# Replacements in a minibinder against a Pseudoclavibacter excisionase family protein

The target was an excisionase family DNA binding protein from Pseudoclavibacter.

Target sequence: MTKAQQVEADENLTAAEAMDVLNISRRTLDRYVEDGRLEASKLPTGHRRFKRRDVAALLTPSDASPVEAQRV

Starting sequence of the 88-residue minibinder: PAAREARRLVRRLRRDPGGIKESDAMELQRLILEADSSRRARERAGDLAERLYDKPYFYNKARGDARKRRRLVRAMNRIQDAILRMAQ

Predicted starting complex, target first:
Amino acid sequence: MTKAQQVEADENLTAAEAMDVLNISRRTLDRYVEDGRLEASKLPTGHRRFKRRDVAALLTPSDASPVEAQRV
Amino acid sequence: PAAREARRLVRRLRRDPGGIKESDAMELQRLILEADSSRRARERAGDLAERLYDKPYFYNKARGDARKRRRLVRAMNRIQDAILRMAQ
């Protein structure tokens, strides 16, 4: 029960990885971020990172509504 | 000059699209900023670099799907051309 196991649960995904997990286009990913449905962290370079937990939450429709605007 | 270095790097990356790393995209981003350090260039360079880096991920997963690989290569080439224009 180490930090490595906790880090895996909070692993930061790249934009490509998030798109792959959700099976969506980059345009849709960008809309999710713009609408506040998915939070993105930015590296100093401007590249985005997404928490694995946040991305996975969008895969459970009964727990996460596609029309819900959590961050608005 | 940044333009010459960017052209050299792009030429190298086009020979192996699946091998493009985030560090390669960051190097191209840095070369844009050497040519133009404005806030507008910084924001666009970051976006272009991230878009470029996305493609190798899907290219490598598309083994055996030549049509999808060709589409991804064309997308990478378009992004690289935009980067070269900004690095001039």

All structures and effects on binding described here were predicted by computer, and none was measured.

Trial 1. With Glu50Lys + Tyr57Gly on the binder, predicted affinity fell far below that of the running best, which at this point was the starting design. Both positions lay in binder helix 3. Glu50 had formed salt bridges with target Arg26 and Arg48, hydrogen-bonded to the Arg48 backbone and packed against His47 and Arg48. Binder Tyr57 had covered target Ala16, Glu17 and Asp20, with a hydrogen bond to Asp20. The variant could not be placed reliably on the target. Lysine probably brought a repelling charge to the arginines, while glycine offered nothing in place of the ring. Neither replacement was kept.

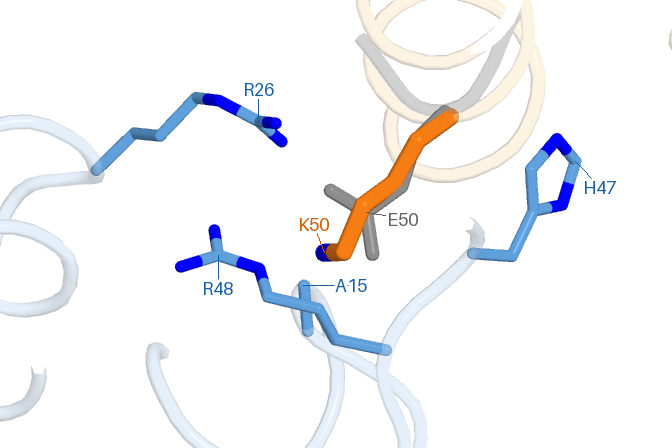
Glu50Lys, with the variant laid onto the earlier design's pose, showing the old side chain in gray, the new one in orange and target Ala15, Arg26, His47 and Arg48 in blue. Each close-up shows one of several predicted models, with close polar atoms joined by dashes; the text goes by what most predictions agree on, which may be fewer bonds.

Trial 2. The Glu50Ile + Arg51His variant was predicted to bind less tightly than the running best and was dropped. Binder Arg51 had rested against target Arg26, putting like charges close together, so a mostly neutral histidine might have eased some repulsion. Isoleucine at binder position 50, however, could not form salt bridges with the target's arginines. Losing the acid plausibly outweighed any relief, although the modelled complex was too uncertain to show new contacts.

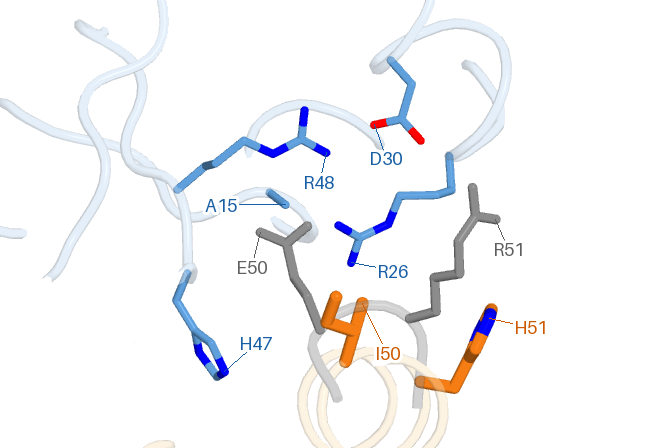
Glu50Ile + Arg51His, with target Ala15, Arg26, Asp30, His47 and Arg48.

Trial 3. Once Glu22Pro + Asp54Glu was introduced, the design became a weaker binder in the prediction, and the running best stood. Glu22, in binder helix 2, had made a hydrogen bond to target His47 and a salt bridge with Arg49. Asp54, in binder helix 3, had paired with target Arg26, packed against Ala16 and Met19, and hydrogen-bonded to the Ala16 backbone. No dependable binding arrangement emerged for the variant. Proline removed a charge and may have distorted the helix, while glutamate kept the charge at position 54 but may have been too long for the site.

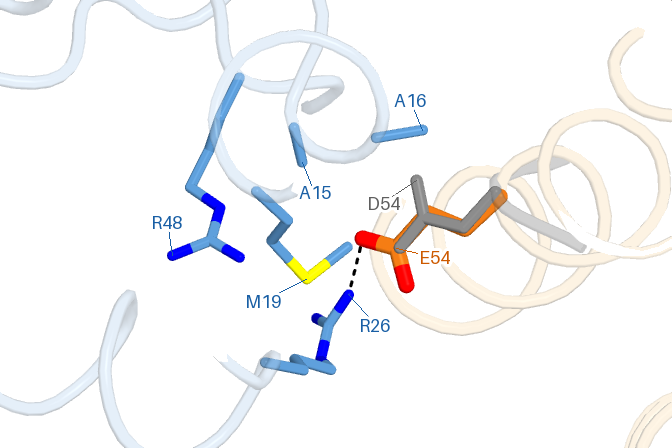
Asp54Glu, with target Ala15, Ala16, Met19, Arg26 and Arg48.

Trial 4. Taken as a set, Arg51Lys + Asp54Leu + Phe58Trp appeared to disfavor predicted binding strongly and was discarded. Phe58, in binder helix 3, had lain against target Ala16, Met19 and Asp20. The variant's position on the target was unresolved, so any explanation rested on chemistry. Lysine retained a positive charge near target Arg26, leucine removed an acid that had paired with that arginine, and tryptophan may have been too bulky for the phenylalanine's site.

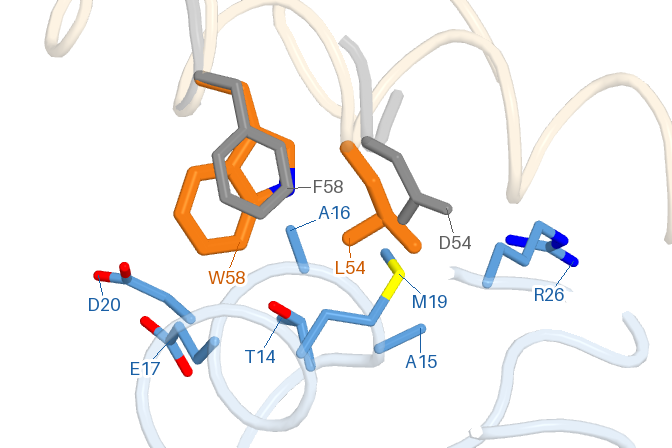
Asp54Leu + Phe58Trp, with the variant laid onto the earlier design's pose, near target residues including Ala16, Met19, Asp20 and Arg26.

Trial 5. The sequence containing Ala49Ser was computed to bind more tightly and became the running best. Ala49, in binder helix 3, had simply packed against target His47. Serine preserved that packing and added a hydrogen bond to the histidine. Binder Glu50 also gained contact with target Ala15 and a hydrogen bond from its own backbone to His47, while binder Gln29 lost its hydrogen bond to His47. The small hydroxyl probably suited this spot because it gave the histidine a polar partner with little added bulk.

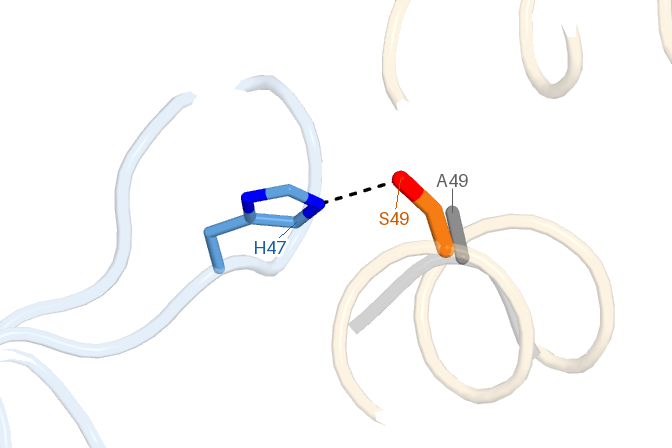
Ala49Ser, with target His47.

Trial 6. With Ser49Met + Phe58Leu on the binder, modelled affinity dropped sharply relative to the running best, which was retained. No trustworthy complex was obtained. Methionine lacked the hydroxyl that serine had offered target His47 and needed more room. Leucine remained hydrophobic but lacked the broad ring that had covered target Ala16, Met19 and Asp20. Either replacement could have caused the loss.

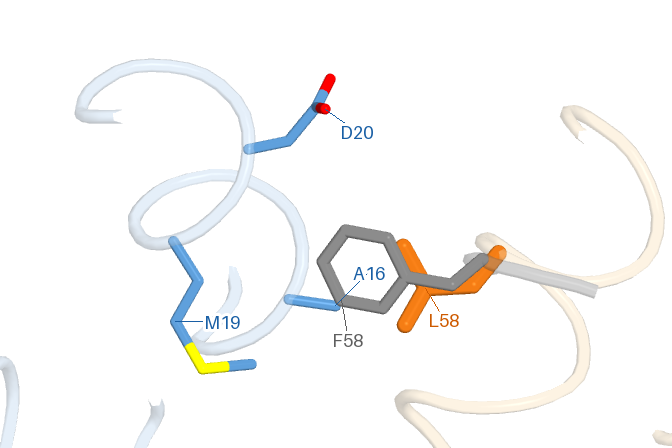
Phe58Leu, with target Ala16, Met19 and Asp20.

Trial 7. Taken alone, the Asp24Glu variant was expected to bind about as tightly as the running best, and it was not carried forward. Position 24, in binder helix 2, made no lasting contact with the target as either residue. Lengthening an acid away from the interface apparently mattered little.

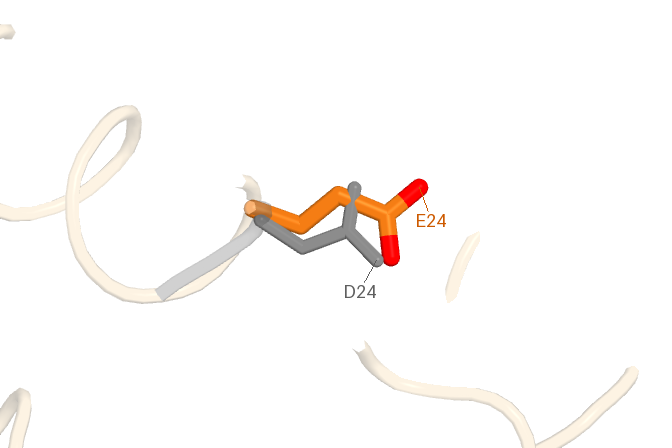
Asp24Glu, with no target residue close enough to be drawn.

Trial 8. Once Ser49Asn + Asp54Leu was introduced, the design became a much weaker predicted binder and was set aside. Its placement on the target was uncertain. Asparagine could in principle still hydrogen-bond to target His47, though with a different reach from serine. Leucine could reproduce neither the salt bridge from binder Asp54 to target Arg26 nor its hydrogen bond to the Ala16 backbone. Asp54Leu had also been part of the large loss in trial 4, which made it a likely contributor without isolating it.

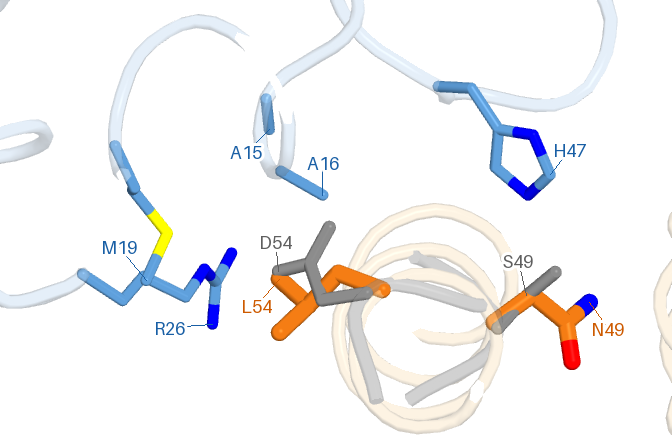
Ser49Asn + Asp54Leu, with target Ala15, Ala16, Met19, Arg26 and His47.

Trial 9. Taken as a pair, Met26Glu + Ala35Val appeared to favor binding in the model and gave the new running best. Both positions lay in binder helix 2. Met26 had touched target Thr45 and His47, whereas Glu26 touched only Thr45, and the backbone of binder Glu50 lost its hydrogen bond to His47. Binder position 35 had no persistent target contact before or after. An extra acid may have complemented this arginine-rich face of the target, but the contacts themselves did not explain the gain.

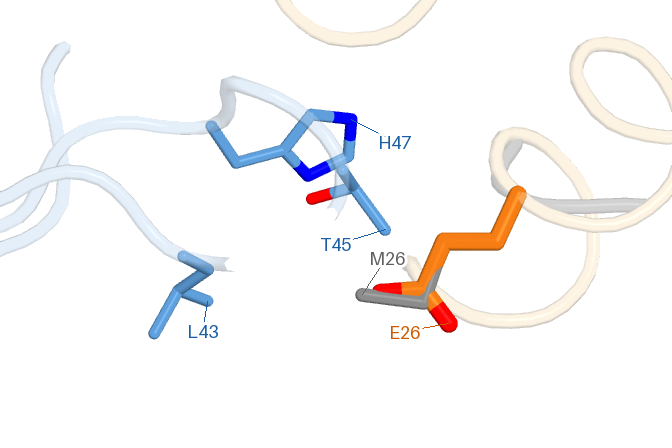
Met26Glu, with target Leu43, Thr45 and His47.

Trial 10. The sequence containing Pro1Ser + Tyr53Leu was predicted to bind more tightly, and both replacements joined the running best. Position 1, in the loop at the binder's amino terminus, did not engage the target as either residue. In binder helix 3, Tyr53 had only grazed target Thr14, and Leu53 instead brushed His47. Binder Asp54 lost its hydrogen bond to the backbone of target Ala16. These changes offered no clear reason for the improvement.

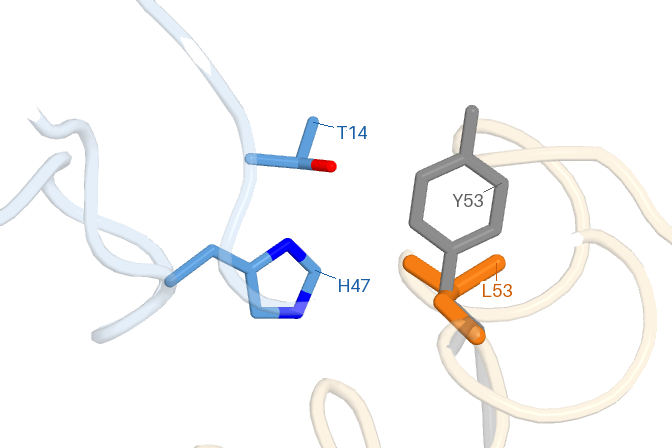
Tyr53Leu, with target Thr14 and His47.

Trial 11. With Ile32Val on the binder, computed affinity roughly matched that of the running best, so isoleucine stayed. Neither residue at this helix 2 position held a stable contact with the target. Trimming one carbon from a branched hydrophobic side chain seemed to be tolerated there.

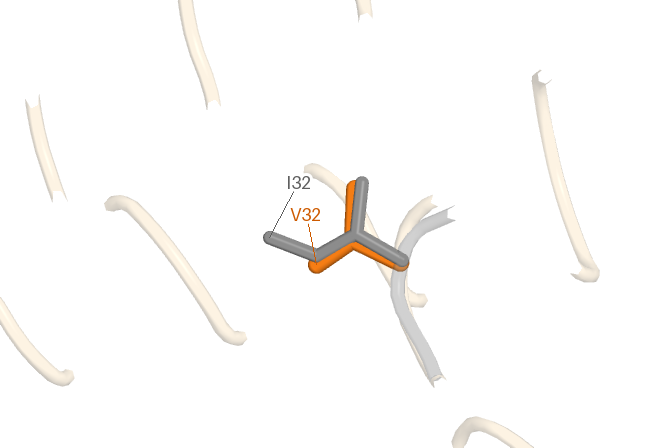
Ile32Val, with no target residue near enough to be shown.

Trial 12. The Glu22Ala + Leu53Tyr + Asp54Tyr variant was predicted to bind far less tightly than the running best and was not kept. It found no well-defined position on the target. Alanine could not maintain the salt bridge from binder Glu22 to target Arg49 or its hydrogen bond to His47. Tyrosine at binder position 54 put a large neutral ring where a short acid had met target Met19 and Arg26. Removing these acids probably mattered more than restoring the original, peripheral Tyr53, though the effects were not separated.

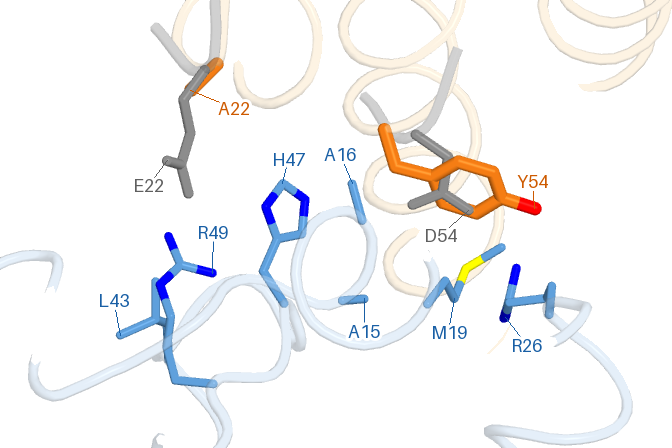
Glu22Ala + Asp54Tyr, with target residues including Met19, Arg26, His47 and Arg49.

Trial 13. Once Ser49Gln + Arg51Tyr was introduced, the design became a much weaker binder in the model, leaving the running best unchanged. Binder Ser49 had packed against target His47 and hydrogen-bonded to it, but Gln49 made only glancing contact. Binder Tyr51 leaned on target Arg26 as the arginine had, yet the salt bridge from binder Asp47 to Arg26 disappeared. Glutamine may have been too long to serve the histidine, and the tyrosine ring may have disturbed the charge pairing around Arg26.

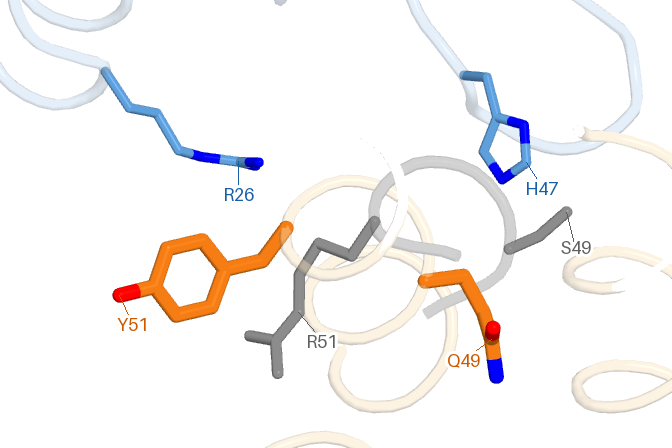
Ser49Gln + Arg51Tyr, with target Arg26 and His47.

Trial 14. Taken on its own, Phe58Ile appeared to disfavor computed binding heavily, and phenylalanine was retained. Binder Phe58 had packed against target Ala16, Met19 and Asp20, whereas Ile58 kept no consistent contact with the target. Hydrophobic character alone was evidently insufficient, probably because the shorter, branched side chain could not reach across the target helix as the flat ring did. This result also made Phe58Leu a plausible contributor to the loss in trial 6.

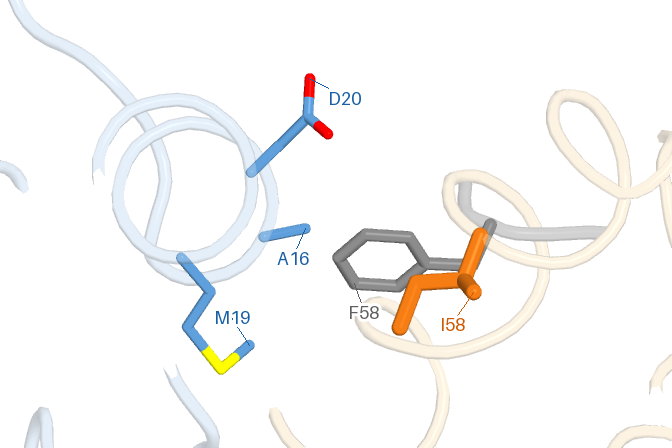
Phe58Ile, with target Ala16, Met19 and Asp20.

Trial 15. The sequence containing Arg42Ala + Arg51Gln + Pro56Arg bound more tightly in the prediction and became the running best. All three positions lay in binder helix 3, but 42 and 56 had no sustained target contact before or after. Gln51 kept the packing against target Arg26 without carrying a positive charge. Binder Asp54 regained its hydrogen bond to the backbone of target Ala16, while target His47 lost its hydrogen bond with binder Glu22 and its packing with binder Ser49. A neutral neighbor for Arg26 may have helped, as may removing a proline from the helix, but no single replacement could be credited.

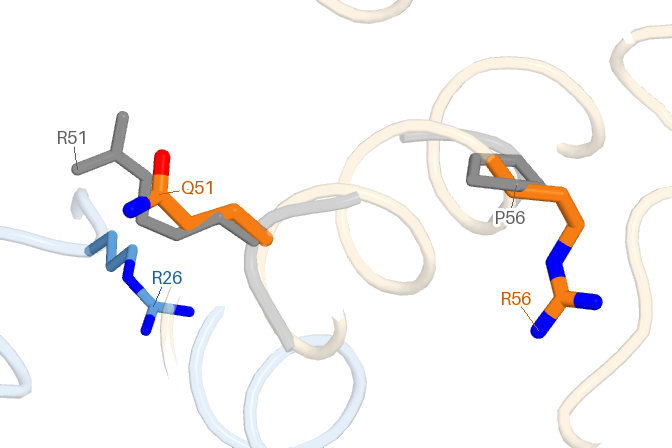
Arg51Gln + Pro56Arg, with target Arg26.

Trial 16. With Glu50Asn + Asp54Gln on the binder, predicted affinity decreased greatly relative to the running best, and both acids were kept. The variant had no reliable bound geometry. Its amides could still form hydrogen bonds, but they could not replace the salt bridges from Glu50 to target Arg26 and Arg48, or from Asp54 to Arg26. This suggested that the site needed negative charge as well as polarity, although both side chains also changed length.

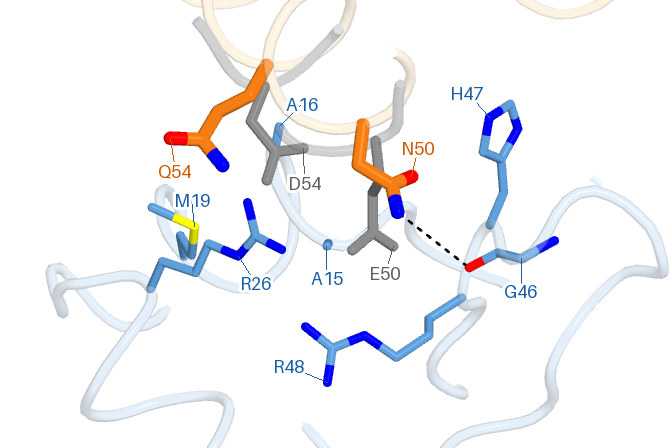
Glu50Asn + Asp54Gln, with target residues including Ala16, Met19, Arg26, His47 and Arg48.

Trial 17. The Ser1Pro + Ser49Ala + Leu53Tyr variant was expected to bind less tightly than the running best and was not adopted. It reversed trials 5 and 10. Binder Ala49 only skimmed target His47, where serine had made a hydrogen bond. Binder position 53 shifted its marginal contact from target His47 back to Thr14, and position 1 remained uninvolved. Binder Glu22 recovered its hydrogen bond to His47 and binder Asp54 gained packing against target Ala15, but these apparently did not compensate. The loss was consistent with the benefit of serine isolated in trial 5.

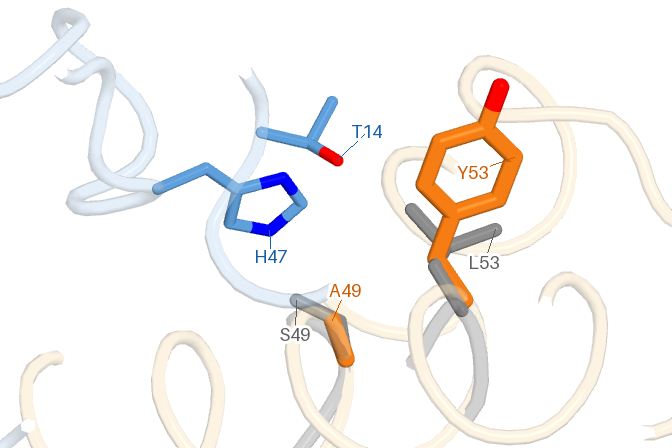
Ser49Ala + Leu53Tyr, with target Thr14 and His47.

The overall best was the design from trial 15, which carried Pro1Ser + Met26Glu + Ala35Val + Arg42Ala + Ala49Ser + Arg51Gln + Tyr53Leu + Pro56Arg. It was predicted to bind far better than the starting design, and its interface was modelled with confidence.

Final sequence: SAAREARRLVRRLRRDPGGIKESDAEELQRLILEVDSSRRAAERAGDLSEQLLDKRYFYNKARGDARKRRRLVRAMNRIQDAILRMAQ

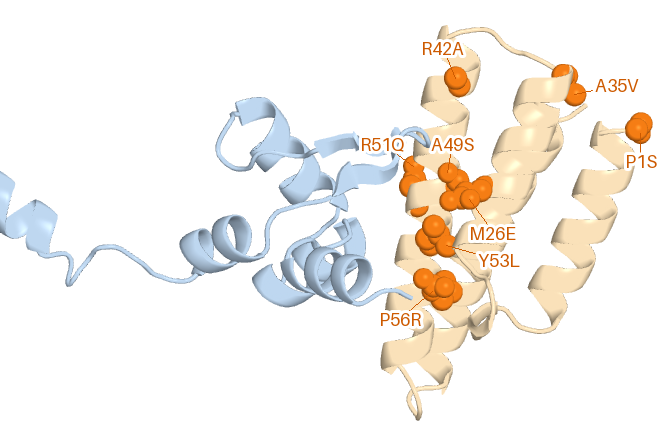
The whole final complex, with the target in pale blue, the binder in pale orange and the side chains that differ from the start as orange spheres.

The predictions favored a binder whose helix 3 presented acids to the target's arginines. Binder Asp47, Glu50 and Asp54 all paired with target Arg26, and Glu50 also paired with Arg48. Beside these acids, the favored residues were a small serine at position 49, hydrogen-bonding to target His47, and a neutral glutamine at position 51, although the glutamine was tested only alongside other replacements. Farther along the helix, binder Tyr57 and Phe58 laid aromatic rings over the target helix around Ala16 and Asp20, and binder Lys61 supplied a positive partner for Asp20. From binder helix 2, Glu22 paired with target Arg49, Glu26 rested against Thr45, and Gln29 hydrogen-bonded to His47 and the Thr45 backbone. Binder Gln29, Asp47 and Lys61 were never replaced, so their value was inferred from contacts alone.

The clearest single replacement to avoid was Phe58Ile. Predicted binding also fell in every combination that replaced binder Glu22, Glu50, Asp54, Tyr57 or Phe58, or put anything larger than serine at position 49. Although those combinations did not isolate each effect, the predictions favored keeping glutamate at 22 and 50, the short aspartate at 54, a small hydroxyl at 49, tyrosine at 57 and phenylalanine at 58.